The binder covers a surface of the Peptoniphilus methylated-DNA--[protein]-cysteine S-methyltransferase made of short strands, neighboring loops and a helix near the end of the chain. All structures and outcomes here are computed rather than measured, with effects on binding inferred from how the modelled interfaces are rated.

Target sequence: MGHRRGRKMKTREKLYSTIIDTPLGFMRIEADDKSILSVSFSNEKSGEGENNLSKRGARALENYFKGSREIEDLPIAPAPTPFSAKVYEEIRKIPYGEVRSYSAIASAIGKPGASRAVGQALHRNRHLLLVPCHRVVAKSGIGGFNGGREIKECLLRLEREGHSE

Starting binder sequence: EEEREREMRDLVSRFMRSVMNNYYGGGGYYYYNDDESVDSLLERIRRLSPEFRRELFRRYPLLRELFERLRRR

Predicted starting complex, target first:
Amino acid sequence: MGHRRGRKMKTREKLYSTIIDTPLGFMRIEADDKSILSVSFSNEKSGEGENNLSKRGARALENYFKGSREIEDLPIAPAPTPFSAKVYEEIRKIPYGEVRSYSAIASAIGKPGASRAVGQALHRNRHLLLVPCHRVVAKSGIGGFNGGREIKECLLRLEREGHSE
Amino acid sequence: EEEREREMRDLVSRFMRSVMNNYYGGGGYYYYNDDESVDSLLERIRRLSPEFRRELFRRYPLLRELFERLRRR
Repeated sequence: MGHRRGRKMKTREKLYSTIIDTPLGFMRIEADDKSILSVSFSNEKSGEGENNLSKRGARALENYFKGSREIEDLPIAPAPTPFSAKVYEEIRKIPYGEVRSYSAIASAIGKPGASRAVGQALHRNRHLLLVPCHRVVAKSGIGGFNGGREIKECLLRLEREGHSE
Repeated sequence: EEEREREMRDLVSRFMRSVMNNYYGGGGYYYYNDDESVDSLLERIRRLSPEFRRELFRRYPLLRELFERLRRR
């Protein structure tokens, strides 16, 4: 039953995964031979065979939760559209502990006025933390939807105040 | 013990997926149509035995902070 597939059937590429325990629960890093395909939450405590990329992705997340201000620049799977690709590229440049507005991202990619489309690209992010969408905020400061704003605030607090726990 | 750990992992993953779905609006590739609401999952955590909830939050300290923020909303 392939209810989780909204795309064409995969080719014969082998898939690898590493699962790590984090302060937010188990997280799964899935990769093929060339790139990290996703970073998401998992109810499994072990993956389906690891490769170099899935292990490096897991280490990057582990280091993040231990307070590392630097995340290794790992290859991630291509974004679904050229617009989203530019958005994610720009977001990955936002330093640890800093934020940018949706409109600043839109302007930086040459599309001033596209703030809503930037937001939609963030909604489709497949790479939790490696594409640090929590660092993009509304200029008003207060925005977002129930539940989701709280995780963003949690992650920003962690980056600004450090990992005392 | 094995059953308790599995129960904990399932609860945490469902909770985090629900929170992330609300934040990202389903932008991840993990949709589930029978999503329990964030409020329902908060209530399940609240109803845990004090021992289980204490162990949950000891193991996942950022989850504790998230839980507290969500309850105040």

Each mutant is built from, and compared with, the baseline: the best design so far. Replacements always refer to the binder.

## Position 64

What does R64E, a charge reversal in helix 4, do? Computed binding stays about level. Neither arginine nor glutamate holds a lasting contact with the target, which probably explains why the charge matters so little. The binder's Asp10 gains a hydrogen bond to target Asn43, without evident benefit. The baseline is unchanged.

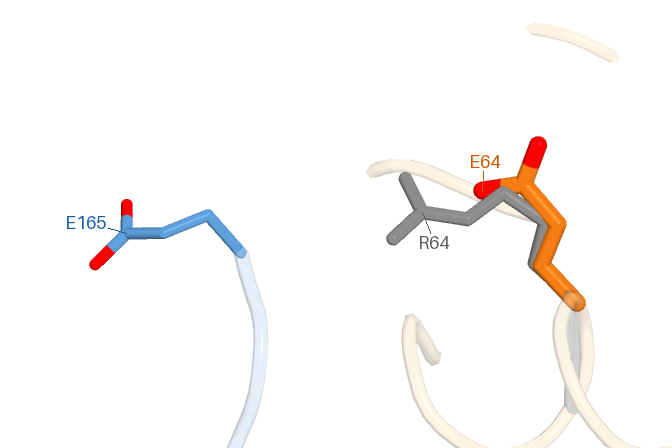
R64E near target Glu165, with the old side chain in gray, the new one in orange and target residues in blue. Dashes in these pictures mark polar contacts in a single prediction; the text goes by what most predictions agree on, which may be fewer bonds.

## Position 13

How does S13F, in helix 1, fare? The calculation favors it. Serine lay against target Ser42 and Asn43; phenylalanine keeps both and also reaches Phe41. The larger ring plausibly buries more nonpolar surface beside this aromatic neighbor. The binder's Tyr60 also comes to rest against target Asp21. S13F enters the baseline.

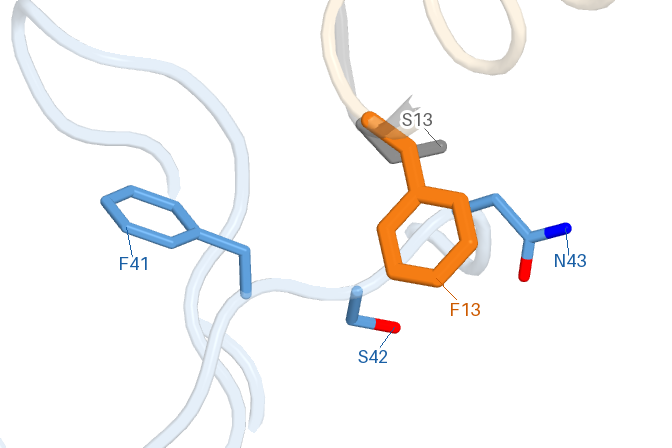
S13F with target Phe41, Ser42 and Asn43.

## Position 16

What follows from M16T, one turn farther along helix 1? Computed binding goes down. Methionine spans target Leu24 and Phe41, whereas threonine meets only Phe41. A short, branched, partly polar side chain seems unable to fill the hydrophobic space between them. Met16 stays.

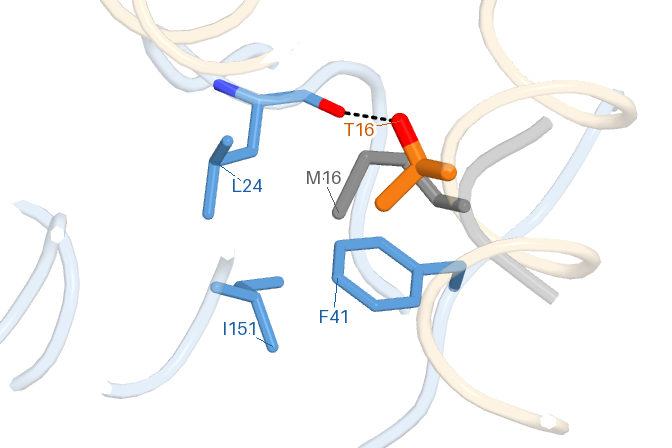
M16T with target Leu24, Phe41 and Ile151.

## Position 46

Does R46S, in helix 2, make a difference? The calculation is essentially indifferent. Neither side chain engages the target consistently, so little is there to lose. Elsewhere, the binder's Leu66 picks up target Cys154 while its Leu62 lets go of target Leu158. The baseline keeps Arg46.

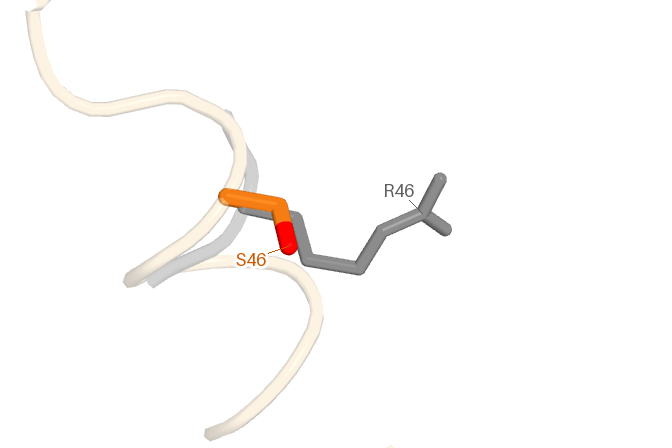
R46S, with no target residue close enough to be drawn.

## Positions 2, 24, 28 and 66

What happens when E2D, Y24H and G28Y in the loops are combined with L66I in helix 4? Computed binding goes up.

Ile66 retains leucine's contacts with target Glu150 and Ile151 and adds Cys154, so its branched shape may suit that helix. His24 keeps target His123 but gives up Leu122. Tyr28 only grazes target Asn125, where glycine made a backbone hydrogen bond with His123. Position 2 has no persistent partner before or after. The binder's Tyr23 also gains target Leu128. No single replacement can take the credit, and all four join the baseline.

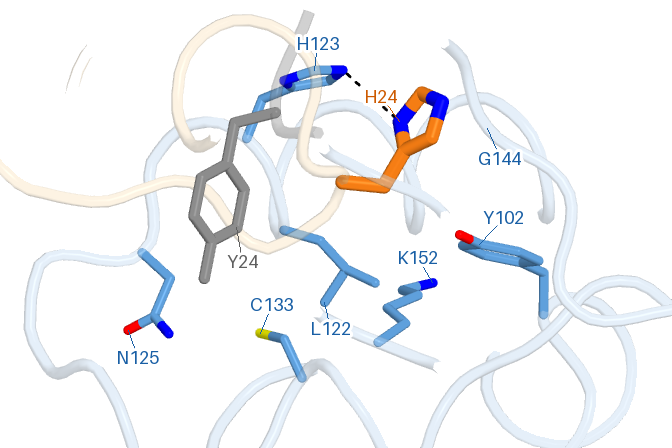
Y24H with target residues including Leu122, His123 and Asn125.

## Positions 65, 66, 69 and 73

How do E65I, I66L and R69K in helix 4 fare together with R73Y at the tail? The calculation strongly disfavors them.

The binder's Glu65 formed a salt bridge with target Arg157, and its Arg73 formed one with target Glu150. Isoleucine and tyrosine, both uncharged, can make neither. Lys69 preserves the bridge to target Glu153, while Leu66 loses Cys154. Lost charge pairing along the target helix is a likely cause, though the replacements are not separated. None is kept.

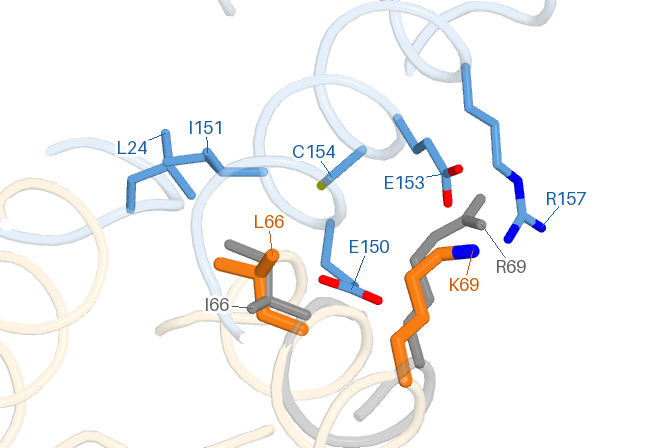
I66L and R69K with target residues including Glu150, Glu153 and Cys154.

## Positions 9, 22, 59 and 70

What is the effect of R9W and N22Y in helix 1, R59D in helix 3 and L70K in helix 4? Computed binding falls sharply, and the binder can no longer be placed reliably.

Only the old contacts offer clues. The binder's Arg9 and Asn22 hydrogen-bond to the backbone of target Asn43 and Asn146, respectively, and bulky rings may not fit there. Arg59 pairs with target Asp21, which an aspartate would be expected to repel. Lysine adds charge where Leu70 covers target Asn146, Gly147 and Glu150. Any of these could contribute, and the baseline stands.

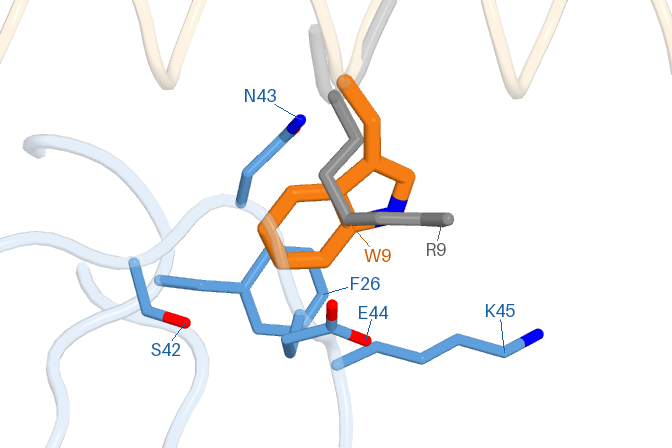
R9W, laid onto the earlier design's pose, with target residues including Phe26, Asn43 and Lys45.

## Position 70

What does L70R do on its own in helix 4? It is disfavored by the calculation. Arginine forms a salt bridge with target Glu150 but abandons leucine's contacts with Asn146 and Gly147. The binder's Val19 also loses target Gly147, and its Asn22 loses the hydrogen bond to Asn146. A close fit against this loop appears to be worth more than the added charge pair. Leu70 remains.

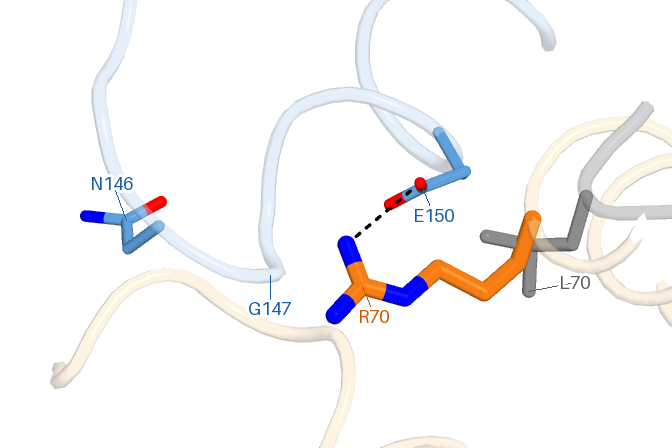
L70R with target Asn146, Gly147 and Glu150.

## Positions 13, 22, 28 and 38

Which way do F13V and N22D in helix 1, Y28G in a loop and V38A in helix 2 move the prediction? Computed binding drops steeply.

Val13 touches the same target residues as phenylalanine, though with less bulk, and position 28 stays marginal. The clearer change is at target Asn146. The Asp22 side chain lacks asparagine's hydrogen-bond donor and loses the bond to that backbone, while Ala38 no longer reaches the residue. The binder's Tyr23 also loses its hydrogen bond to target His134. These losses may add up, but the cause cannot be assigned to one replacement. All are dropped.

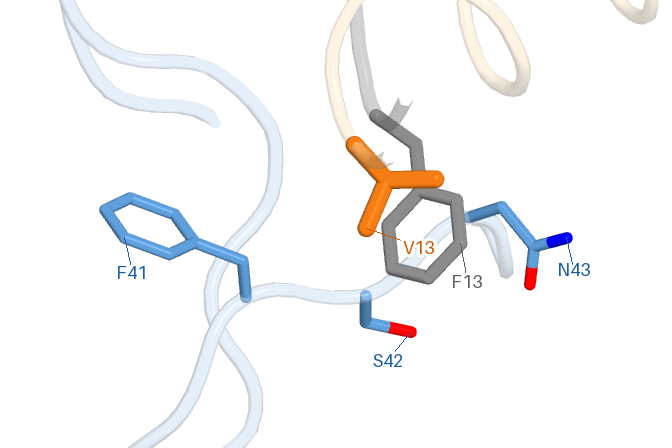
F13V with target Phe41, Ser42 and Asn43.

## Positions 10, 12, 22 and 30

How does the calculation treat D10S, V12L and N22W in helix 1, plus Y30Q in a loop? It disfavors this mutant heavily.

Leu12 settles more fully against target Leu24 and Gly25, and position 30 remains without a regular partner. However, Ser10 loses the hydrogen bond to target Asn43, and Trp22 merely brushes the loop where asparagine bonded to Asn146. The binder's Val38 loses that residue too. Tryptophan may be too large here, although its effect is not isolated. The baseline holds.

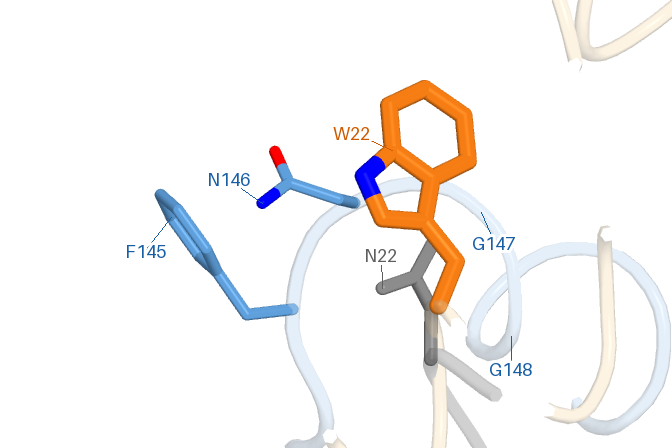
N22W with target Phe145, Asn146, Gly147 and Gly148.

## Position 66

What comes of I66S, in helix 4? Computed binding declines. Isoleucine nestles against target Glu150, Ile151 and Cys154, which serine only skims. New hydrogen bonds from the binder's Asn22 and His24 accompany the loss of others from Tyr23 and Leu62. Since both leucine and isoleucine make firm contacts here, the site probably needs nonpolar bulk. Ile66 is retained.

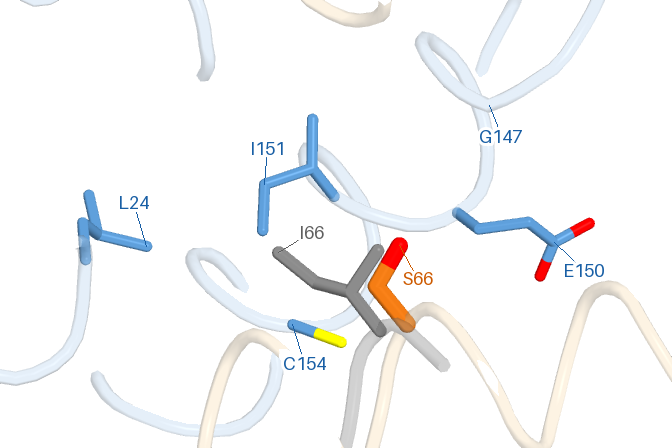
I66S with target residues including Glu150, Ile151 and Cys154.

## Positions 13, 19, 20 and 62

What results from F13S, V19Q and M20V in helix 1, together with L62A in helix 4? The mutant is strongly disfavored by the calculation, and the binder shifts on the target.

Ser13 and Val20 both lose target Phe41. Ala62 keeps only target Pro23, where leucine also reached Leu24, Phe65, Cys154 and Leu158. Gln19 stays on target Ile151 and trades Gly147 for a backbone hydrogen bond with Gly148. Shrinking several hydrophobic side chains at once probably undermines the core of the interface. Nothing is carried forward.

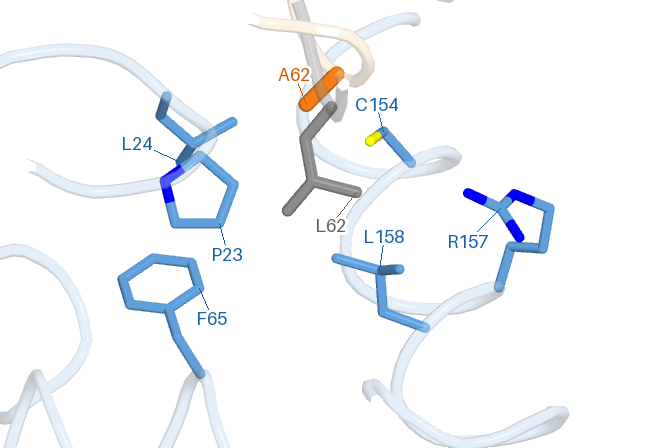
L62A with target residues including Pro23, Leu24, Phe65 and Leu158.

## Position 10

Does D10E, which lengthens an acidic side chain in helix 1, matter? Computed binding hardly moves. Aspartate's hydrogen bond to target Asn43 gives way to a glancing contact, while the binder's Glu1 moves against target Lys45. That hydrogen bond therefore seems to contribute little. Asp10 stays in the baseline.

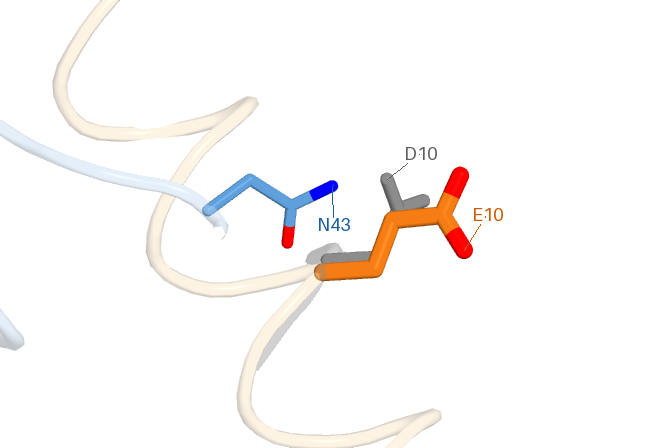
D10E with target Asn43.

## Position 62

How does L62E, early in helix 4, turn out? Computed binding plunges, and no dependable arrangement of the complex emerges. Leucine occupies a hydrophobic pocket lined by target Pro23, Leu24, Phe65, Cys154 and Leu158. Burying glutamate there would strip water from its charge, a likely reason why this one replacement is so costly. Leu62 is kept.

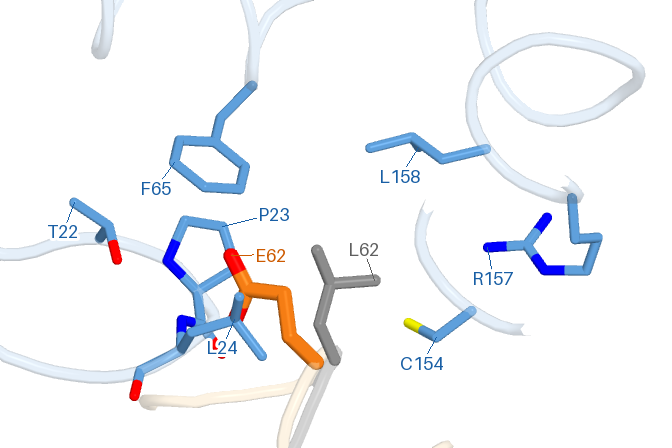
L62E, laid onto the earlier design's pose, with target residues including Leu24, Phe65 and Leu158.

## Positions 9, 19, 24 and 62

What do R9Q and V19Q in helix 1, H24Y in a loop and L62A in helix 4 do together? The calculation disfavors them by a wide margin, and the binder changes position.

Gln9 keeps target Phe26 but loses Asn43 and Lys45. Gln19 loses target Gly147, and Tyr24 exchanges target His123 for Leu128. Ala62 touches target Pro23 and Leu24 but leaves the rest of its pocket. Both mutants containing L62A shift, which fits a role for leucine as an anchor, but both also contain V19Q. The baseline is unaltered.

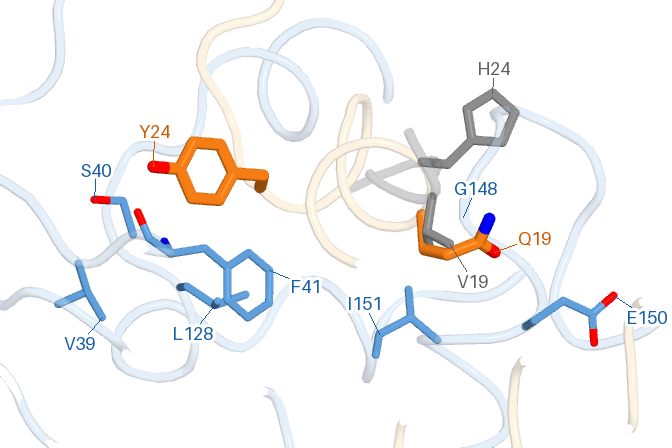
H24Y and V19Q, with the old binder laid onto the new pose, beside target residues including Phe41, Leu128 and Ile151.

## Positions 1, 23, 25 and 26

What about the loop replacements E1M, Y23F, G25A and G26R? Computed binding goes down.

Phe23 still lies against target His134, Ile151 and Lys152, but it lacks tyrosine's hydroxyl, and the hydrogen bond to the His134 backbone disappears. Ala25 meets target Phe145, giving up glycine's backbone hydrogen bond to Asn125. Positions 1 and 26 make at most faint contact. The lost hydrogen bonds, or a stiffer loop with fewer glycines, could explain the decline. These replacements are not adopted.

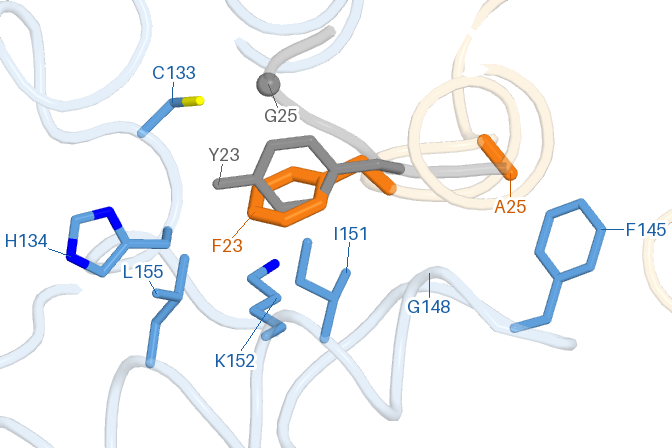
Y23F and G25A with target residues including His134, Phe145, Ile151 and Lys152.

## The resulting design

The best design carries E2D, S13F, Y24H, G28Y and L66I. Its computed binding is far above that of the starting binder, and its interface is predicted with confidence.

Final binder sequence: EDEREREMRDLVFRFMRSVMNNYHGGGYYYYYNDDESVDSLLERIRRLSPEFRRELFRRYPLLREIFERLRRR

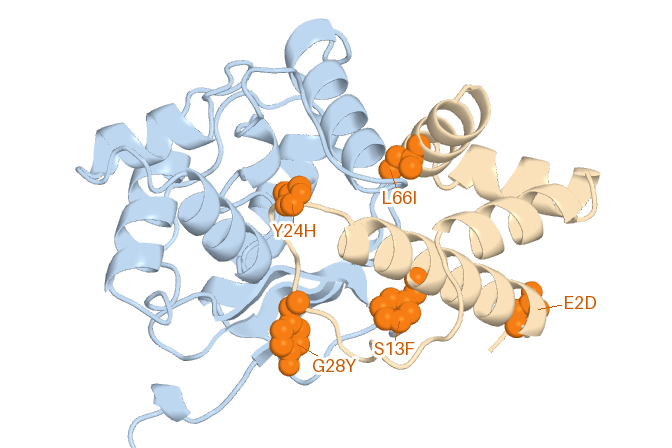
The final complex, with the target in pale blue, the binder in pale orange and side chains that differ from the start as orange spheres.

## What this target wants

The predictions favor a well-filled hydrophobic core. Single replacements support binder Leu62 in the pocket around target Leu24 and Phe65, Phe13 beside target Phe41, and Met16 bridging target Leu24 and Phe41. They also support a bulky aliphatic residue at binder position 66 against target Ile151, and Leu70 over target Asn146 and Gly147.

Evidence from combined replacements is less certain. It favors keeping binder Val19 and Met20 nonpolar, and preserving the hydrogen bonds from Arg9, Asn22 and Tyr23 to the target backbone. It also points to complementary charges at the rim: binder Arg59, Glu65 and Arg73 opposite target Asp21, Arg157 and Glu150, respectively.

The calculation disfavors charge at binder position 62, small polar residues at 16 or 66, and trading leucine's fit at 70 for a salt bridge. The changes tried at 10, 46 and 64 alone leave predicted binding about the same.